Target, a GNAT family N-acetyltransferase from Bacillota: MNYEIRKVDEQNSKDVLELCVSEGQRGFIESPAECLKDAEEWPEFRPVGLYVDGRLVGFAMYGALLDSGGGRNLWMDRLLIDVRFQRQGYGRRFTELLIERMLSEYGEQPIYLSVYADNIGAIRLYENLGFVFIHEYDSDGEMIFRKSF

Starting binder, a nanobody (VHH): QVQLVESGGGLVQPGGSLRLSCAASGFENVLDKMRAVGWFRQAPGQGLEAVAAITKYRDITYYADSVKGRFTISRDNSKNTLYLQMNSLRAEDTAVYYCAATRRRVRFIGGPYKYWGQGTLVTVSS

Folding the sequences together gives this model.
């Protein structure tokens, strides 16, 4: 298995826009189209395609976001795996690879993410990867987790 | 073109009250479309401070510790207006107050926000 993370550009953006999640997941995940619009407007966002053996299987977006005190916090802002490729361990594998990429790009620092409290599977995955709930919530009411190094 | 215009600032004695308003415009139901709206302030020689914010999701509120119990954020989506009721004002509340809004979720509810007003000055002085 050859895993790759590639920047979204004009060569792959059409394929990224066609990625789909199940109907039950649409309420939990912003679409790639929404994320790409954010990245056009806000240069701190890094949209990427997730590839296995040269095939696009998912999308992610990460970046260093300003906090209210003028500092920056490193966020894994979005991660989705296309419904056709789910339940094959790609979510865990790409989370690990994204962490490596983010630390290489930004230097060693805590990584943040958020997740709805009823998404038990994702919470367990993140806890197994060393993320800890910090008892804070984002504007959508998602629980904020942090991984320290 | 989202626009935010603050009003209601002015000079007030310590212990007094003011009510700030922020009128949002640009498209239909503009304030209702914002994931978060809030008030920030900047005192002379200081950085920008998040004062209070309210989310679209369940109207979750944030207040800076320095204003808890004295300030109340509220909104009226039918009037596209955000409010800040400021009671028991102190000299340290003197600042330019800014209204801010965003359609994107904010992480630590204090930022970042895309749309900003021009600011309204609040002076607390005897």
């Amino acid at each position: 298995m050859n895993y790759e993370i590639r920047k979204v550009d004009e060569q792959n953006s059409k394929d990224v826009l066609e990625l789909c999640v199940s109907e039950g997941q649409r309420g939990f995940i912003e679409s790639p189209a929404e994320c790409l619009k954010d990245a056009e407007e806000w240069p701190e966002f890094r949209p990427v395609g997730l590839y296995v053996d040269g095939r696009l299987v998912g999308f992610a977006m990460y970046g260093a976001l300003l906090d209210s005190g003028g500092g920056r916090n490193l966020w894994m802002d979005r991660l989705l795996i296309d419904v056709r490729f789910q339940r094959q361990g790609y979510g865990r594998r790409f989370t690990e690879l994204l962490i490596e990429r983010m630390l290489s790009e930004y230097g060693e620092q805590p990584i943040y993410l958020s997740v709805y409290a009823d998404n038990i599977g994702a919470i367990r995955l993140y806890e197994n990867l060393g993320f800890v709930f910090i008892h804070e919530y984002d504007s959508d009411g998602e629980m904020i987790f942090r991984k320290s190094f | 073109q989202v626009q935010l215009v603050e009003s209601g600032g002015g000079l007030v004695q310590p212990g007094g009250s003011l009510r700030l308003s922020c009128a949002a415009s640009g498209f239909e139901n503009v304030l209702d479309k914002m994931r978060a709206v809030g008030w920030f302030r900047q005192a002379p020689g200081q950085g920008l401070e998040a004062v209070a914010a309210i989310t679209k999701y369940r109207d979750i509120t944030y207040y800076a510790d320095s204003v808890k119990g004295r300030f109340t954020i509220s909104r009226d989506n039918s009037k596209n207006t955000l409010y800040l009721q400021m009671n028991s004002l102190r000299a340290e509340d003197t600042a330019v107050y800014y209204c801010a809004a965003t359609r994107r979720r904010v992480r630590f509810i204090g930022g970042p926000y895309k749309y900003w007003g021009q600011g309204t000055l609040v002076t607390v002085s005897s």

The site is largely acidic, with target Glu30, Asp38, Asp77, Asp138, Asp140 and Glu142 alongside the aromatic Trp42, Phe45 and Trp75. The starting binder meets it with salt bridges from Arg35 in CDR1 and from Arg104, Arg105, Arg107 and Lys114 in CDR3. Numbering is sequential along each chain and follows no antibody scheme. All structures and binding outcomes here are computed, and none is measured.

For Y57Q with V106A, the model expects binding to fall. In CDR2, binder Tyr57 rests against target Asp140 and Gly141, whereas glutamine reaches only Asp140. In CDR3, Ala106 keeps valine's backbone hydrogen bonds to target Ser139, but binder Phe108 loses target Asn73. Thinner packing may account for the decline, though neither swap is tested alone.

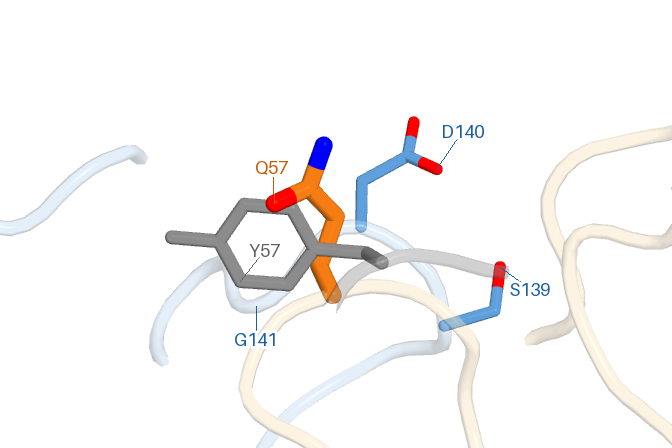
Y57Q beside target Ser139, Asp140 and Gly141, with the old side chain gray, the new one orange and target residues blue. Each close-up shows one of several predicted models, with close polar atoms joined by dashes; the text goes by what most predictions agree on, which may be fewer bonds.

The next candidate combines T55P, T102V and F108W, and predicted binding worsens sharply. Beforehand, binder Thr55 lies against target Ser139, Thr102 grazes target Trp42, and Phe108 nestles among target Asn73, Trp75, Tyr112 and Ile144. Afterwards the binder cannot be placed reliably. Proline could distort CDR2, or the larger indole could crowd its neighbors, but the cause is unresolved.

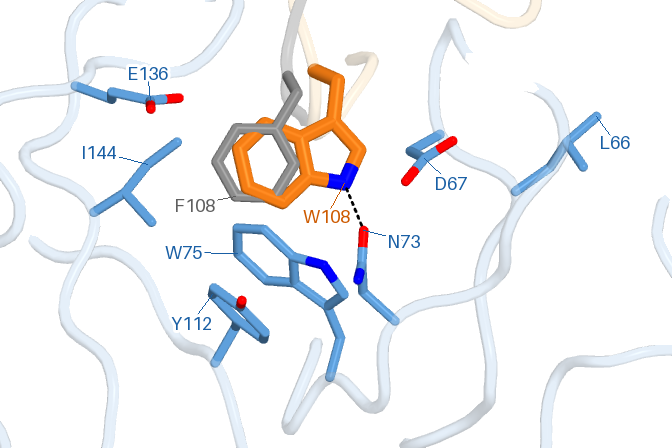
F108W among target residues including Asn73, Trp75, Tyr112 and Ile144.

Against the target, Y113K makes for a much worse binder in the prediction. Tyr113, in CDR3, only brushes target Trp42, yet the lysine variant has no dependable docking arrangement. So faint a contact does not explain the loss; the ring may instead support the loop's shape.

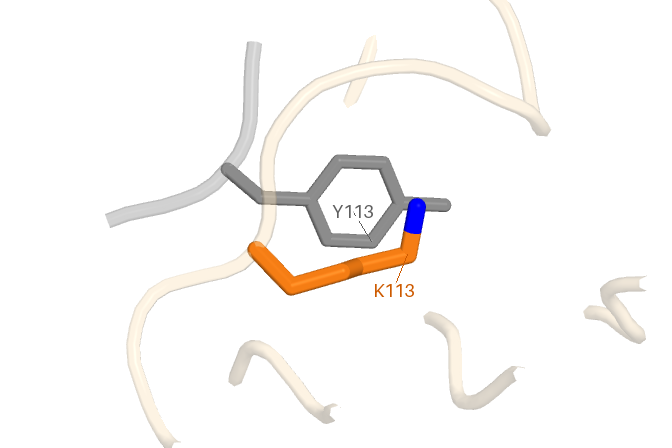
Y113K, with no target residue close enough to draw.

The Y113W variant is predicted to lose affinity. Tryptophan keeps the position aromatic but makes no lasting target contact, and binder Phe108 parts from target Asn73. The penalty is milder than with lysine, which suggests that a ring is useful here and that tyrosine fits better.

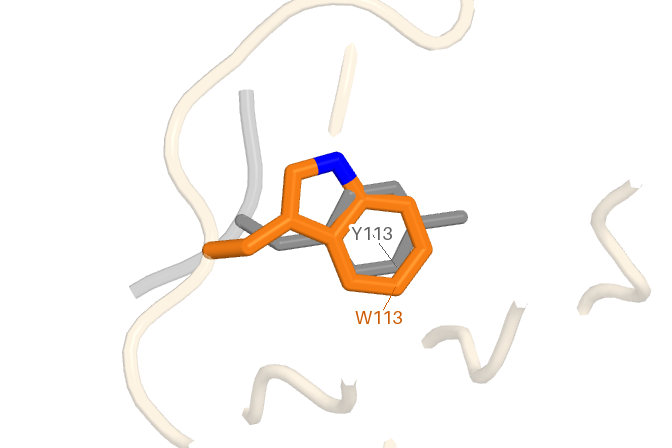
Y113W, with no target residue within drawing range.

The model suggests that Y57A with R104W leaves affinity far lower than before. Binder Arg104 normally lies against target Asp38 and Phe45 and forms salt bridges with Asp38 and Asp77. Tryptophan cannot supply that charge, while Ala57 lacks the ring that covered target Asp140 and Gly141. No trustworthy complex emerges, and either loss could be responsible.

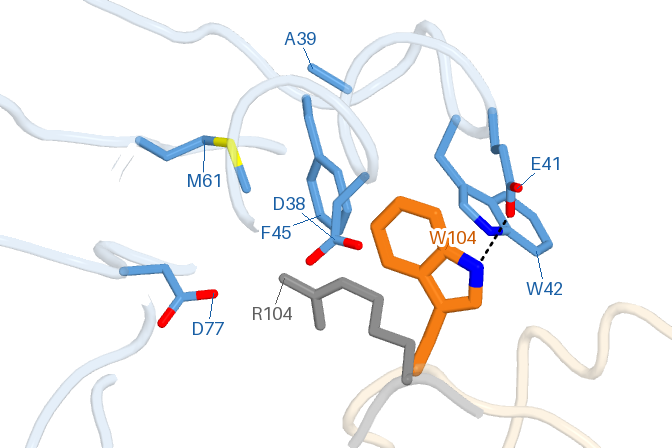
R104W among target residues including Asp38, Trp42, Phe45 and Asp77.

For V37M, V106L and G111L together, the model expects binding to fall steeply. Binder Val37 has no persistent target contact, Val106 bonds through its backbone to target Ser139, and Gly111 skims target Leu66. Each swap adds bulk, which might strain the fold or CDR3, but the candidate's placement is too uncertain to show how.

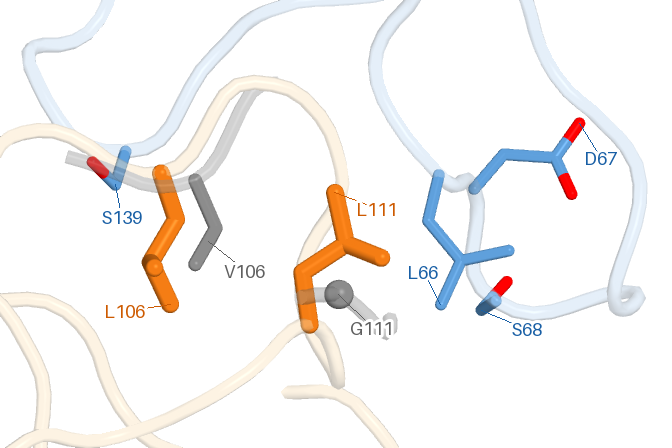
V106L and G111L near target Leu66, Asp67, Ser68 and Ser139.

With A36G alone, computed binding worsens greatly. Ala36 in CDR1 makes no stable contact with the target, and the glycine variant yields no reliable complex, so contacts offer no explanation. Added backbone freedom might unsettle neighboring Arg35, which pairs with target Glu30 and Asp140. The starting design is still the current lead.

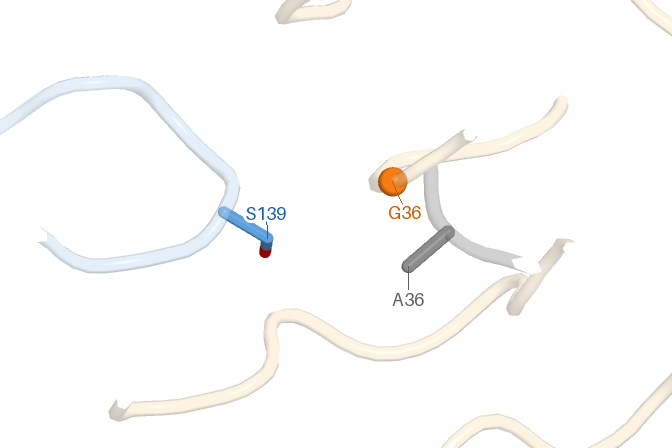
A36G near target Ser139.

The combination of T102V, F108I and P112Q makes for a better predicted binder and becomes the current lead. Binder Val102 presses a nonpolar side chain against target Trp42, which threonine only grazed. Ile108 leaves phenylalanine's place by target Trp75 and Tyr112 to lie on Asp138 and Ser139. Gln112 retains proline's contact with target Trp42, packs against Leu66, and hydrogen-bonds to Glu44 and the Leu66 backbone.

The binder's arginines also trade roles: Arg105 takes over target Asp77 from Arg107 and bonds to target Ser114, while Arg107 escapes the like charge of target Arg78. The gain may reflect this wider CDR3 rearrangement, and no single swap can be credited.

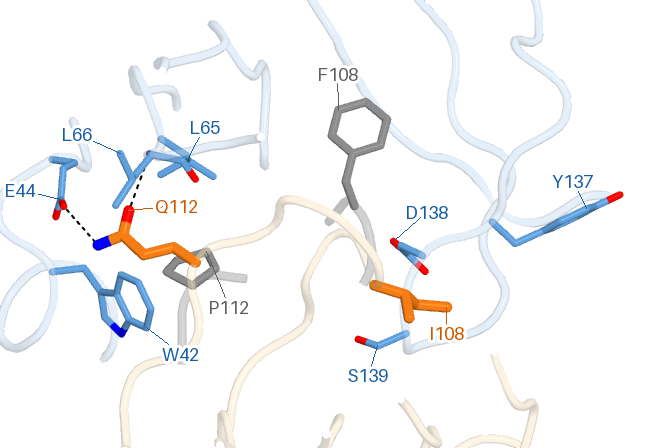
F108I and P112Q with target residues including Trp42, Glu44, Leu66, Asp138 and Ser139.

The variant carrying N29G and I60F loses a great deal of modelled affinity. Binder position 29 has no lasting target contact with either residue. Phe60 in CDR2 reaches target Tyr137 and Gly141, where isoleucine had no steady hold. Other contacts form, including binder Arg58 with target Phe28, but packing is lost between binder Val102 and target Trp42 and between binder Arg104 and target Asp38. CDR2 may be gaining its grip at CDR3's expense.

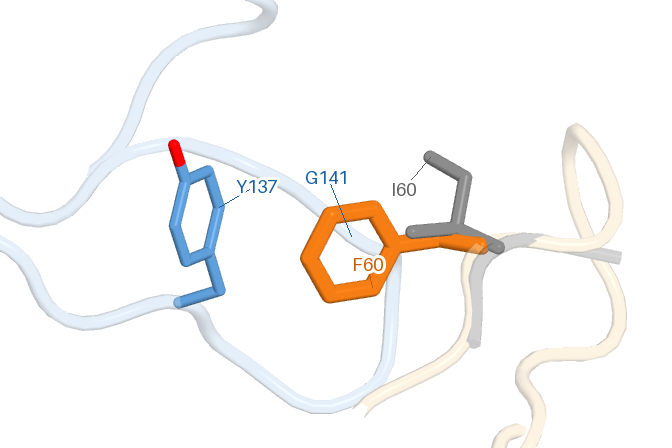
I60F beside target Tyr137 and Gly141, with the old binder laid onto the new pose.

The model suggests that N29G by itself leaves affinity about where it was. Neither asparagine nor glycine at this CDR1 position engages the target, and the swap is not kept. This points to I60F, alone or in combination with Gly29, as the source of the preceding loss.

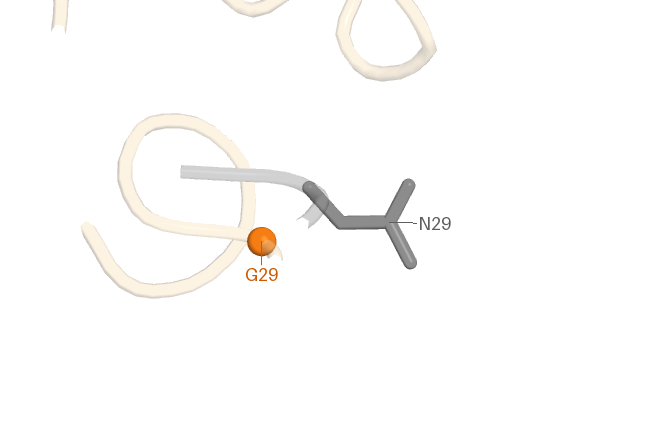
N29G, with no target residue near enough to show.

For V106L with I108F, the model expects binding to fall substantially. Binder Leu106 preserves the backbone bonds to target Ser139, while Phe108 returns to the patch around target Trp75 and Tyr112, and the binder shifts. Target Asp77 passes back from binder Arg105 to Arg107, and Arg105 loses target Ser114. Reversal of the earlier rearrangement is a plausible cause, although leucine's bulk may contribute.

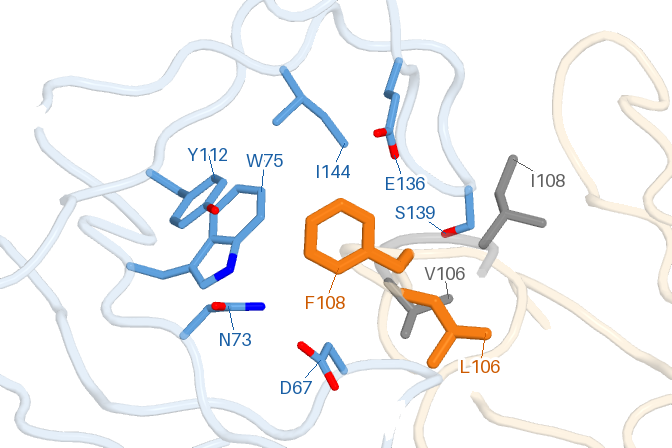
I108F and V106L with target residues including Trp75, Tyr112, Ser139 and Ile144.

When G110P enters CDR3, predicted binding improves, and this candidate becomes the current lead. Glycine's backbone hydrogen bond to target Ser68 disappears, and proline has no steady target partner. However, binder Ile109 now meets target Asp67 and binder Arg58 meets target Tyr116, while Thr55 and Tyr57 give up packing along target Ser139 to Gly141. Proline restricts the backbone, so it may help indirectly by holding the loop in a suitable shape.

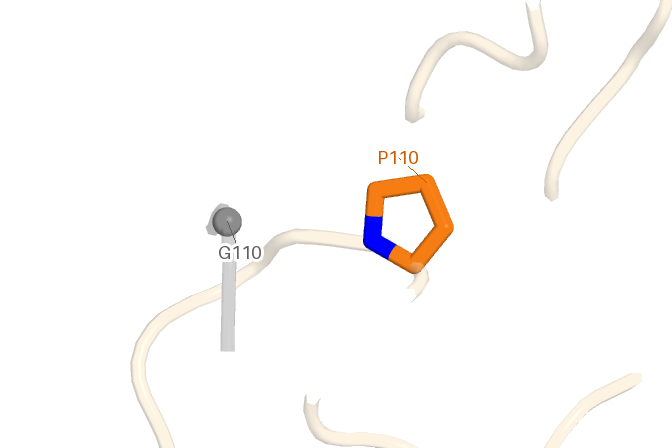
G110P, with the old binder laid onto the new pose and no target residue close enough to draw.

Against the target, T55S with I60F makes for a better binder in the model, and both swaps are carried forward. Binder Ser55 rests on target Asp140, to which threonine had hydrogen-bonded. Ile60 by now touches target Gly141, and the broader Phe60 extends that contact to Tyr137 and Asp140. Binder Arg107 also settles against target Trp75. Since I60F earlier accompanied a large loss, the ring's value seems to depend on its setting, perhaps on the smaller Ser55 or on Pro110.

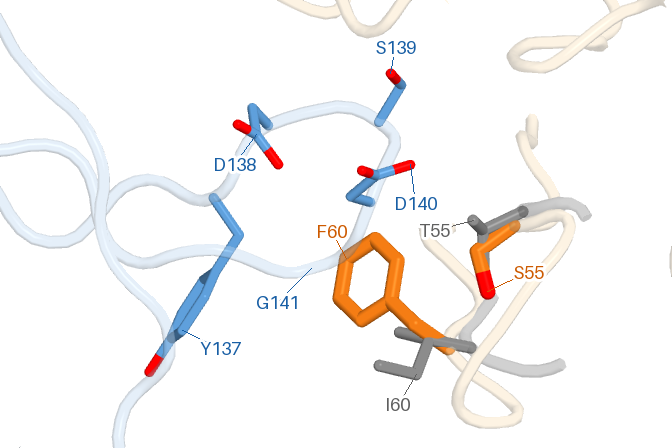
I60F and T55S along target Tyr137, Asp138, Ser139, Asp140 and Gly141.

The R105H variant is expected to lose affinity. In the current lead, Arg105 forms salt bridges with target Glu30, Asp77 and Glu142 and hydrogen-bonds to Ser114 and the Asp77 backbone. The shorter, mostly neutral histidine hydrogen-bonds to Glu30 and Asp77 but makes no salt bridge. Pairing with this acidic cluster apparently outweighs the cost of sitting near target Arg78.

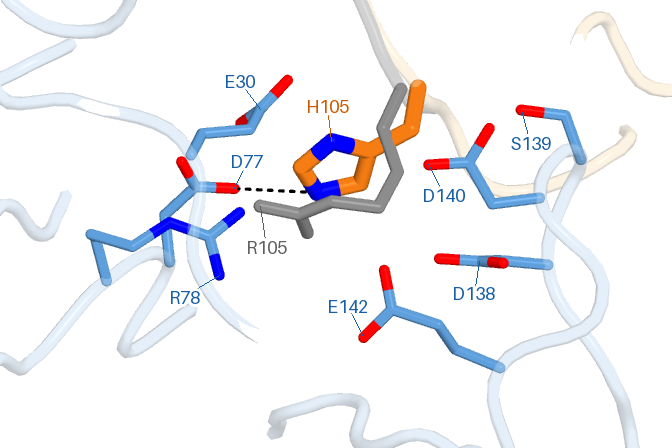
R105H among target residues including Glu30, Asp77, Arg78, Asp140 and Glu142.

The model suggests that R105K with I108T leaves affinity lower than before. Binder Lys105 keeps the salt bridges to target Glu30 and Glu142 but misses Asp77 and Ser114. Thr108 only just reaches target Ser139, where isoleucine lay against both Asp138 and Ser139. Charge alone may not replace arginine's broad hydrogen-bonding group, though the reduced packing at 108 could also matter.

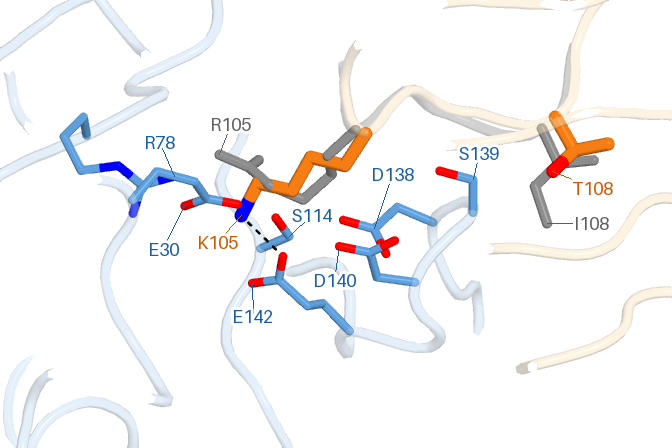
R105K and I108T with target residues including Glu30, Ser114, Ser139 and Glu142.

For R58G, Q112D and K114R together, the model expects binding to fall. Binder Gly58 forfeits arginine's packing on target Tyr116 and its salt bridge to Asp118. Asp112 touches target Trp42 but lacks glutamine's bond to the Leu66 backbone, and it brings negative charge to an acidic surface. Arg114 lies on Trp42 as lysine did. Elsewhere, binder Arg103 gains a salt bridge with target Glu41, while binder Arg35 loses its own with target Glu30. The swaps' separate effects are unknown.

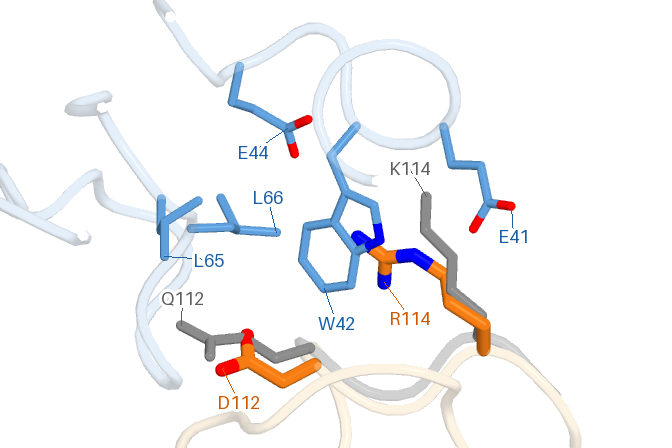
Q112D and K114R near target Glu41, Trp42, Glu44, Leu65 and Leu66.

The best design overall carries T55S, I60F, T102V, F108I, G110P and P112Q. It is predicted to bind far better than the starting nanobody, and its interface is modelled with confidence.

Final binder: QVQLVESGGGLVQPGGSLRLSCAASGFENVLDKMRAVGWFRQAPGQGLEAVAAISKYRDFTYYADSVKGRFTISRDNSKNTLYLQMNSLRAEDTAVYYCAAVRRRVRIIPGQYKYWGQGTLVTVSS

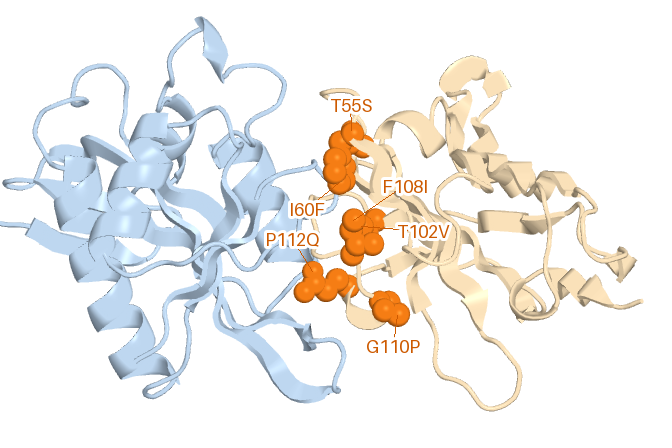
The whole final complex, with the target pale blue, the binder pale orange and side chains that differ from the start as orange spheres.

The predictions favor a binder that answers this acidic site with well-placed arginines: Arg35 for target Glu30 and Asp140, Arg58 for Asp118, Arg104 for Asp38 and Asp77, Arg105 for Glu30, Asp77 and Glu142, and Arg107 for Asp67 and Glu136. The evidence is most direct at position 105. Hydrogen bonds complement these charges, running from the binder's Val106 backbone to target Ser139 and from binder Gln112 to the backbone of target Leu66.

Around this polar core, the model prefers Ile108 against target Asp138 and Ser139, in company with Val102 and Gln112, and a rigid proline at 110. It favors an aromatic Phe60 against target Tyr137, Asp140 and Gly141 when Ser55 and Pro110 are present. It disfavors the candidates that remove interface arginines, replace Val106, or put a ring back at 108 in the rearranged loop. Binder Ala36 and Tyr113 are also best retained, since replacing them lowers predicted binding even though they have little or no contact with the target.